The target is a secreted protein, possibly a single domain of it.

Target sequence: MGITATIMNTATGQPIQKMSFGRMPKPWASFTLATGELVTAERIDVTPPAPGKFAATVQVWVKVKPRD

Starting binder sequence: HSSYSLKRVMREVMKDEAKDLEEAKKGLKDGKDDEVVELFRKMASEEDLENLVNLMRQALDDMDEDDDEDERRRFREVFDLLQRILDLIRERNQ

Modelled complex:
Amino acid sequence: MGITATIMNTATGQPIQKMSFGRMPKPWASFTLATGELVTAERIDVTPPAPGKFAATVQVWVKVKPRD
Amino acid sequence: HSSYSLKRVMREVMKDEAKDLEEAKKGLKDGKDDEVVELFRKMASEEDLENLVNLMRQALDDMDEDDDEDERRRFREVFDLLQRILDLIRERNQ
């Protein structure tokens, strides 16, 4: 239950996984992917539904946090 | 400018989907729940509708005293309507 978003790799432009959030992360928020990788939300894109559709597209664009 | 402005997304939903929202509101008032459910099943999956409802909830929760109260009221009305439709869809998917 929550907001399902697609996590996008900013460096590669490729989707990583879907995740559900109770609330959309804020800029600078860090969280862990299913792989255990720590990432930082760089940009959140919410695209309004097209006319006649009730489906917003939610993408969270991340960078993997450097170790150190 | 952030592309995730939740209020902007909500304004576009209310503008672009106004006819479908009014049809749904009328249909629920008239007890035509099945017709409303079938209309929305053509427009969104349960997951998509849940996402939109939860985005609207967050937009409402993020509004404060500096925000337009008429807009808050309109967002709340649409949120309540879509939440009711989502509940009906879930009941029928069980």

Every structure and change in binding described here is a computed prediction, not a measurement.

## Mutant 1

In D20→Y/F40→Y, both substituted binder residues, in helices 1 and 2 respectively, start out against target F54. Is this mutant predicted to bind more tightly than its parent, the starting design?

Yes, more tightly, and it becomes the new parent. Both tyrosines touch F54, and Y20 also reaches target G52. More aromatic surface around the target's ring may help, though neither substitution is tested alone.

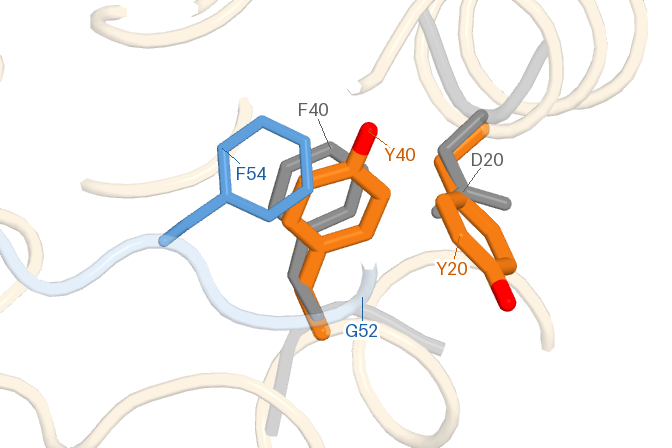
D20→Y/F40→Y beside target G52 and F54, with old side chains gray, new ones orange and target residues blue. Throughout, dashed lines are the polar contacts of just the one model drawn; the discussion ignores those that don't recur across predictions.

## Mutant 2

Y4→V/M43→E replaces a binder loop tyrosine lying on target V46 and P48, and a helix 2 methionine that contacts target G52 and F54 and hydrogen-bonds to F54 backbone to backbone. Is it worth pursuing for binding?

No, it is predicted to bind worse. V4 has no stable contact, and E43 keeps none of methionine's, forming a salt bridge with target K53 instead. One charge pair probably cannot repay so much lost packing.

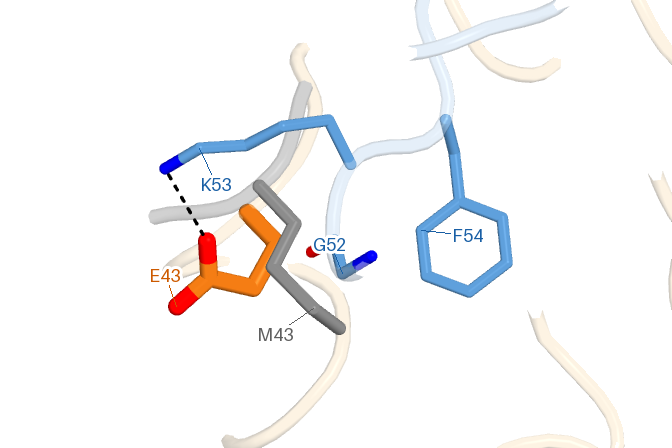
M43→E with target G52, K53 and F54.

## Mutant 3

In binder helix 3, L49 only grazes target F54, while D62 forms a salt bridge with target R23. Does L49→M/D62→L enhance predicted binding?

No, it diminishes it. M49 is just as marginal a contact, and uncharged L62 cannot pair with arginine. The missing bridge is a plausible cause, despite a new one between binder E47 and target K18.

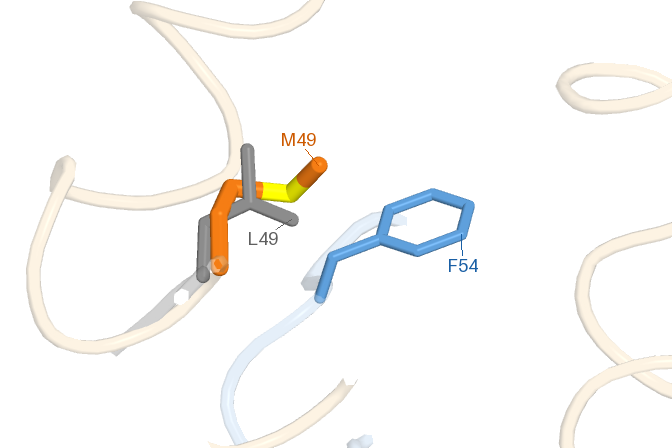
L49→M near target F54.

## Mutant 4

L55→M/L82→V alters a helix 3 leucine resting on target I3, M24 and V58, and a helix 4 leucine touching target F54. Should it bind more tightly than the parent?

No, about as tightly in the prediction, so the parent stays. M55 keeps I3 and V58 and exchanges M24 for target A56, while the shorter V82 falls away from F54. The two changes may offset each other, or both may matter little.

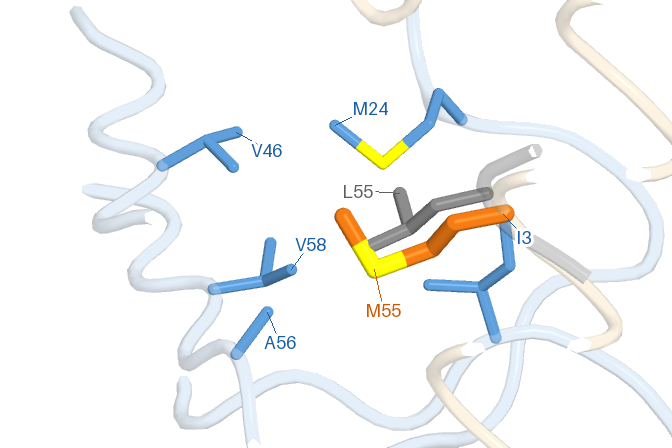
L55→M among target I3, M24, V46, A56 and V58.

## Mutant 5

Binder Y20 covers target G52 and F54, and binder L55 sits against target I3, M24 and V58. Is Y20→T/L55→F worth pursuing?

No, predicted binding is far worse. The complex cannot be modelled reliably, so the new contacts are unknown. Threonine offers less surface than tyrosine, and a rigid phenyl ring may crowd the site at 55, but both explanations are conjecture.

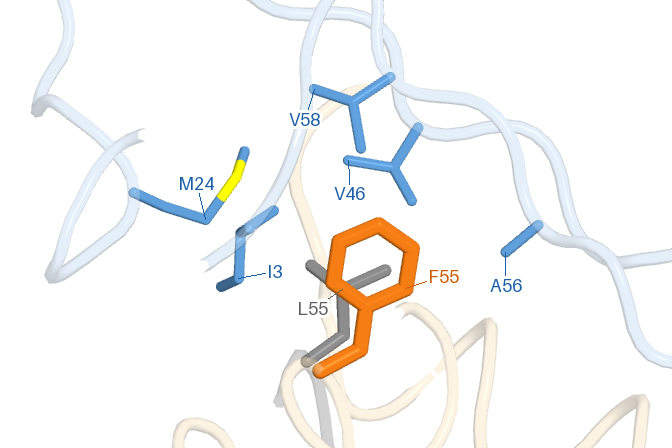
L55→F with target I3, M24, V46, A56 and V58.

## Mutant 6

D48→P/R57→Y changes two helix 3 residues: the aspartate touches target A55, and the arginine has no lasting target contact. Is binding enhanced?

No, it is greatly diminished in the model. P48 retains A55 and gains a backbone hydrogen bond with target A56, while Y57 stays out of contact. However, binder M43 loses its backbone bond to target F54, and binder L55 loses target M24 and V58. Proline's constrained backbone may shift how the helix sits.

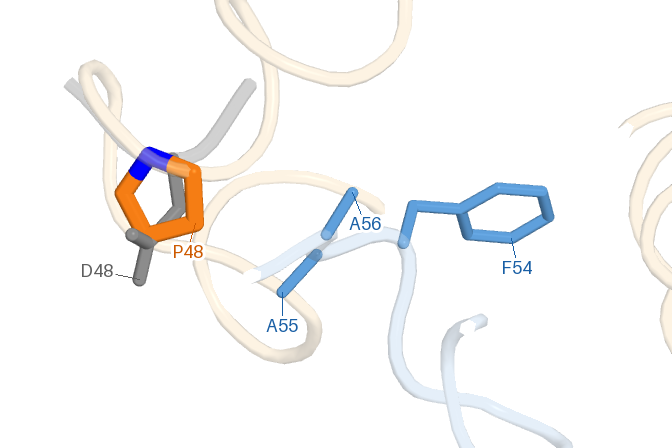
D48→P beside target F54, A55 and A56.

## Mutant 7

V13, in binder helix 1, rests on target P49, and binder M43 holds target G52 and F54. Does V13→I/M43→K bind more tightly than the parent?

No, the prediction is far weaker binding. I13 still meets P49. K43 touches F54 and hydrogen-bonds to the G52 backbone, but the backbone bond to F54 disappears. A positive charge near target K53 may be unwelcome, although glutamate at this position also came with a predicted loss.

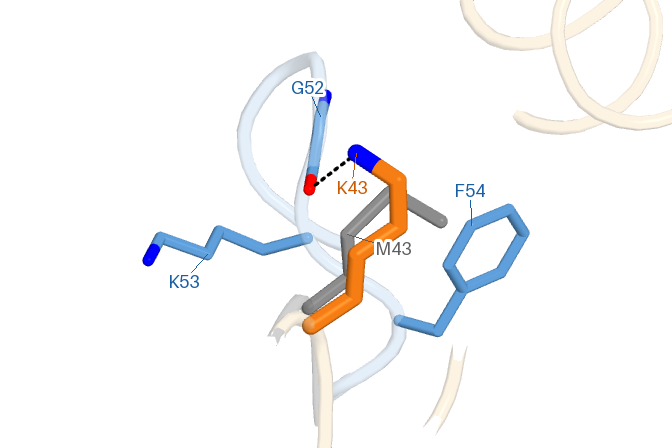
M43→K with target G52, K53 and F54.

## Mutant 8

E12→S/E17→Q removes two negative charges from helix 1. Binder E12 touches target P48, while E17 lies against target P51 and F54 and hydrogen-bonds to the backbone of target G52. Is this mutant worth pursuing?

Yes, it is predicted to bind better and becomes the parent. S12 keeps P48, and Q17 keeps glutamate's contacts while adding bonds to the backbone of target A50 and K53. An amide can donate hydrogen bonds as well as accept them, which probably suits this loop, though S12 may contribute too.

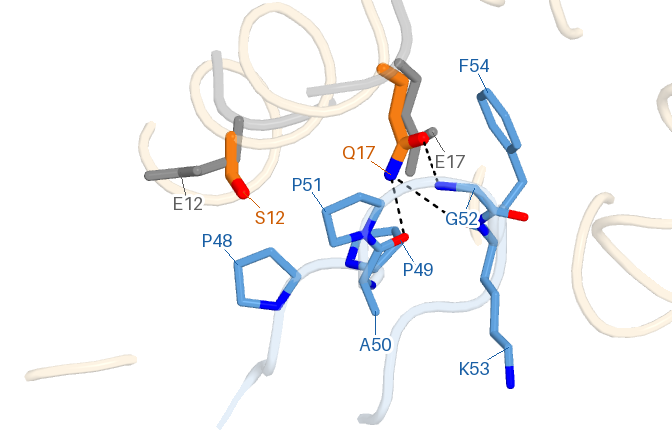
E12→S/E17→Q along the target loop from P48 to F54.

## Mutant 9

Binder R8, in helix 1, now hydrogen-bonds to the backbone of target V46 and touches target P48, while binder L55 contacts target I3, M24 and V58. Does R8→E/L55→M enhance binding?

Yes, predicted binding is enhanced, and both substitutions carry forward. E8 leaves the interface, and M55 meets target I3, A56 and V58. Binder S3 gains hydrogen bonds to the backbone of target I44 and V46, and binder Y4 pairs its backbone with V46. Removing arginine may let the binder's N-terminal loop settle along this strand, but methionine's share is unresolved.

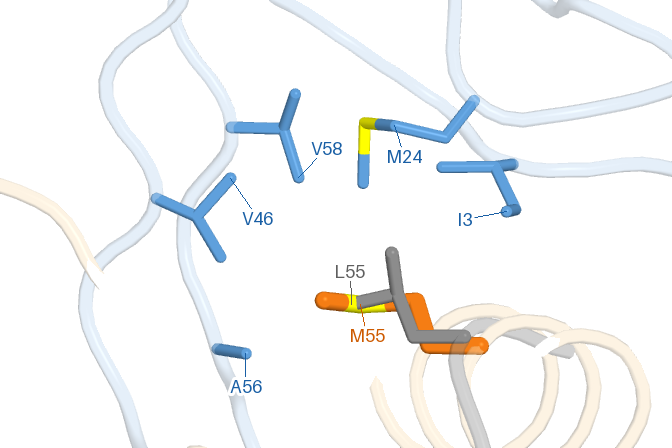
L55→M amid target I3, M24, V46, A56 and V58.

## Mutant 10

D16→L/L49→V replaces a helix 1 aspartate touching target P51 and a leucine at the fringe of target F54. Is tighter binding than the parent's expected?

No, much weaker binding is expected. L16 only brushes target P48, P49 and P51, and V49 makes no consistent contact. Binder Y4 loses its backbone bond to target V46, and binder Q17 loses P51. The added hydrophobic group finds little to bury against, and the neighboring contacts seem to be disturbed.

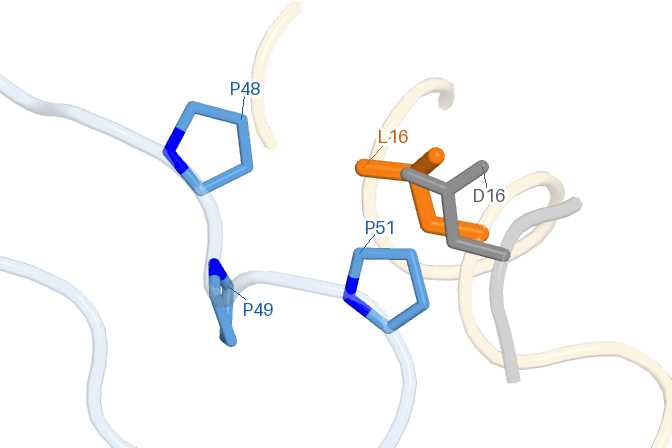
D16→L near target P48, P49 and P51.

## Mutant 11

Binder L49 hardly reaches target F54, whereas binder M55 nestles against target I3, A56 and V58. Is L49→Y/M55→D worth pursuing?

No, it is predicted to bind far worse, and no trustworthy bound arrangement emerges. Burying aspartate's charge among nonpolar side chains is likely to be costly, although the bulky tyrosine could also be responsible.

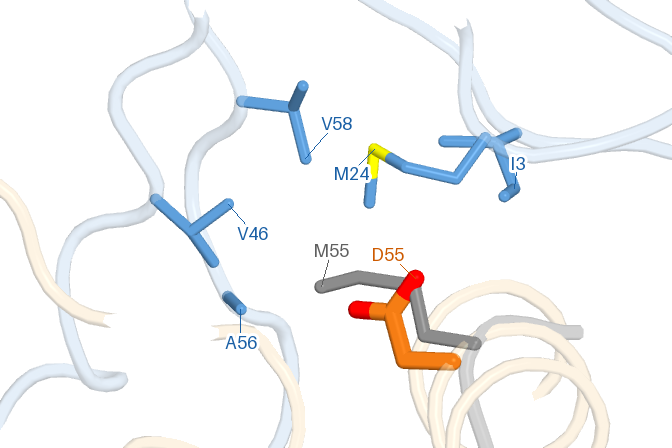
M55→D with target I3, M24, V46, A56 and V58.

## Mutant 12

Q17→Y/R72→K alters the glutamine that bonds to the backbone of target A50, G52 and K53 and touches P51 and F54, plus a helix 4 arginine away from the interface. Is binding enhanced?

No, computed binding is diminished. Y17 contacts target P49 and F54 and still bonds to A50 and K53, but gives up P51 and G52. K72 remains out of contact. Binder Y20 also loses G52 and F54, suggesting that the new ring displaces its neighbor.

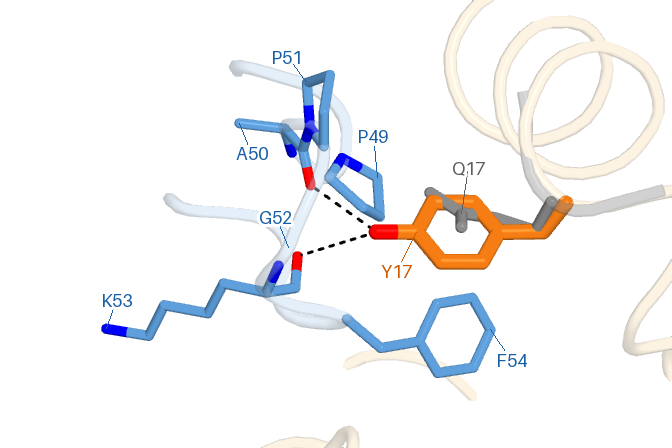
Q17→Y along the target loop from P49 to F54.

## Mutant 13

In helix 3, binder L49 skims target F54, and binder L52 lies on target P49 and F54. Does L49→M/L52→H bind more tightly than the parent?

No, far less tightly, according to the model. M49 now rests on F54, and H52 trades P49 for target A55 and A56, hydrogen-bonding to the latter's backbone. Meanwhile, binder S3 and Y4 lose their bonds to target V46. A polar ring in this nonpolar spot may reposition the binder at the expense of its N-terminal hold.

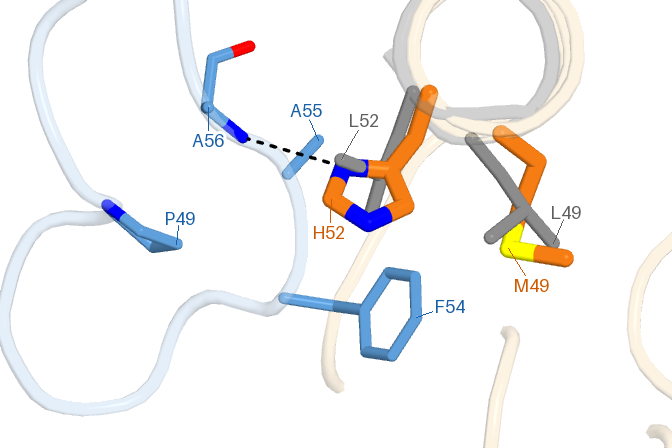
L49→M/L52→H with target P49, F54, A55 and A56.

## Mutant 14

Binder D16 touches target P51. Binder Q58, in helix 3, lies against target R23 and M24 and hydrogen-bonds to the M24 backbone. Is D16→N/Q58→M worth pursuing?

No, its predicted binding is worse. N16 scarcely reaches P51, and M58 contacts target G2, I3 and R23 but loses M24. Methionine cannot reproduce the amide's hydrogen bond, which may explain part of the drop. Binder Q17 also lets go of target P51 and G52.

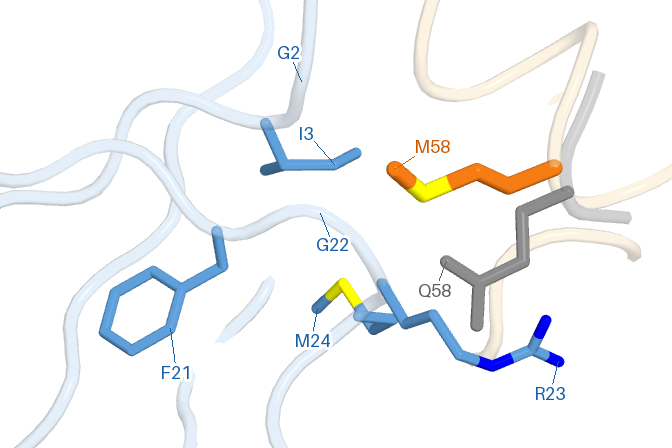
Q58→M among target G2, I3, F21, G22, R23 and M24.

## Mutant 15

M43→L/M55→L replaces two binder methionines, one on target G52 and F54, the other on target I3, A56 and V58. Does it enhance binding?

No, modelled binding is diminished. L43 preserves methionine's contacts, including the backbone bond to F54, and L55 swaps A56 for target M24. Binder Y4 loses its backbone bond to target V46. The local contacts explain little, though flexible methionine may fit one or both sites better than branched leucine.

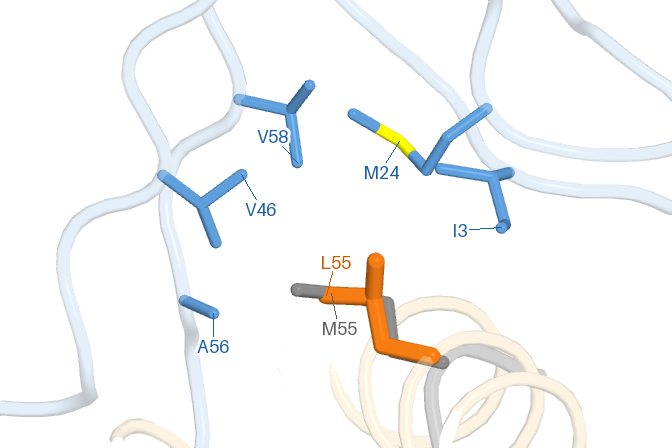
M55→L with target I3, M24, V46, A56 and V58.

## Mutant 16

Y40→F/N51→T changes the tyrosine on target F54 and a helix 3 asparagine that touches target I3 and T4 and hydrogen-bonds to the T4 backbone. Should it bind more tightly than the parent?

Yes, tighter binding is predicted, making this the parent. F40 stays on F54, so the tyrosine hydroxyl appears dispensable. T51 keeps I3 and the bond to T4, and binder E47 now touches T4. Threonine's mix of hydroxyl and methyl may suit this strand, but the substitutions cannot be credited separately.

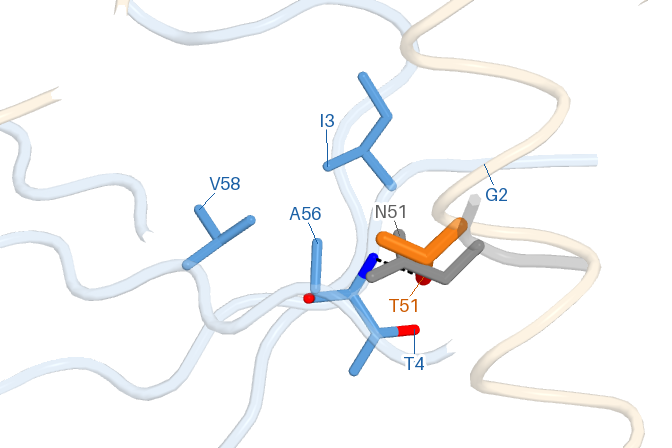
N51→T with target G2, I3, T4, A56 and V58.

## Mutant 17

Binder Y20 lies over target G52 and F54, while A59, in helix 3, has no regular target contact. Is Y20→D/A59→V worth pursuing?

Not for binding, which is predicted to be about unchanged, so the parent is kept. D20 touches only F54, V59 makes no contact, and binder Q17 loses target P51 and G52. Tyrosine at 20 therefore seems optional in this background, unless valine masks its loss.

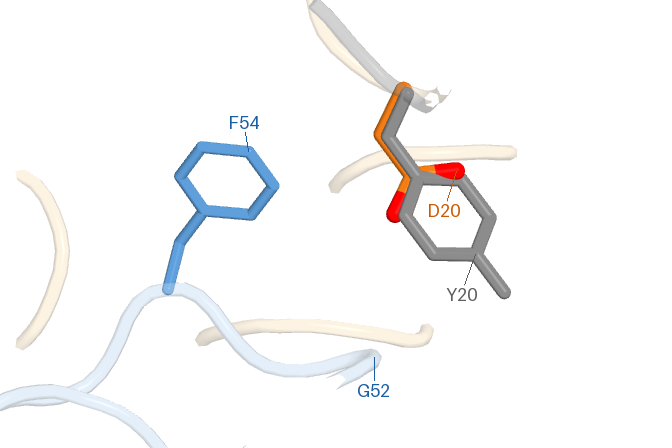
Y20→D beside target G52 and F54.

## Mutant 18

Binder M43 now contacts target G52, K53 and F54, with its backbone bond to F54, and binder D48 touches target A55. Does M43→N/D48→L enhance binding?

No, predicted binding is sharply diminished. L48 still meets A55, but N43 retains only G52 and K53, and binder S3 and Y4 lose their bonds to target V46. Asparagine is probably too short and polar to hold F54, though replacing D48 may also cost something.

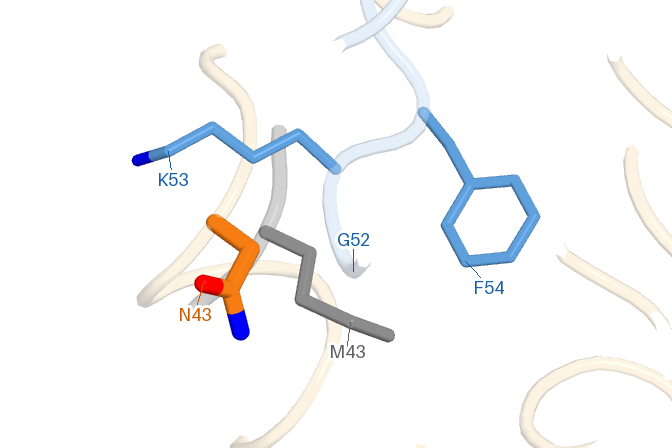
M43→N with target G52, K53 and F54.

## What the target wants

The best design is mutant 16, predicted to bind far better than the start. It carries R8→E/E12→S/E17→Q/D20→Y/N51→T/L55→M, with F40 restored.

Final binder sequence: HSSYSLKEVMRSVMKDQAKYLEEAKKGLKDGKDDEVVELFRKMASEEDLETLVNMMRQALDDMDEDDDEDERRRFREVFDLLQRILDLIRERNQ

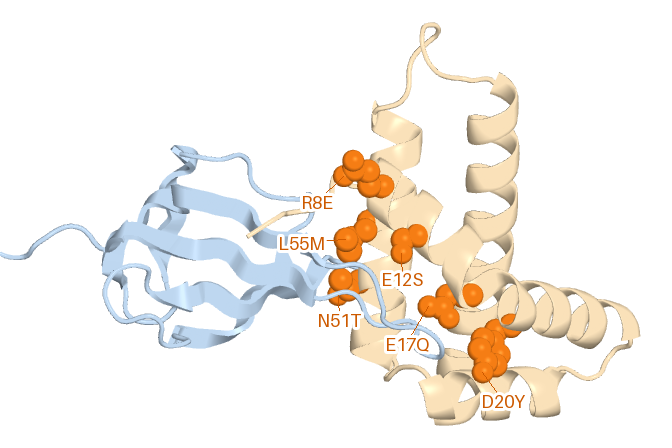
The final complex, with the target pale blue, the binder pale orange and side chains that differ from the start as orange spheres.

The predictions favor a largely nonpolar cradle for target F54, built from binder L21, F40, M43, A44, L52 and L82, with tyrosine optional at 20. They also favor a flexible hydrophobic side chain, methionine, at binder 55 against target I3, A56 and V58.

Around these sites, the favored designs hydrogen-bond to the target's backbone: binder S3 and Y4 to the strand around V46, Q17 to the A50–K53 loop, T51 to T4, and Q58 to M24. Acidic binder D62 pairs with target R23.

Because the substitutions come in pairs, the cautions are tentative. The predictions argue against charged or short polar residues at binder 43, aspartate or phenylalanine at 55, histidine at 52, tyrosine at 17, and replacing D16, D48 or L49. New contacts are not enough when they cost the existing hold on target F54 or V46.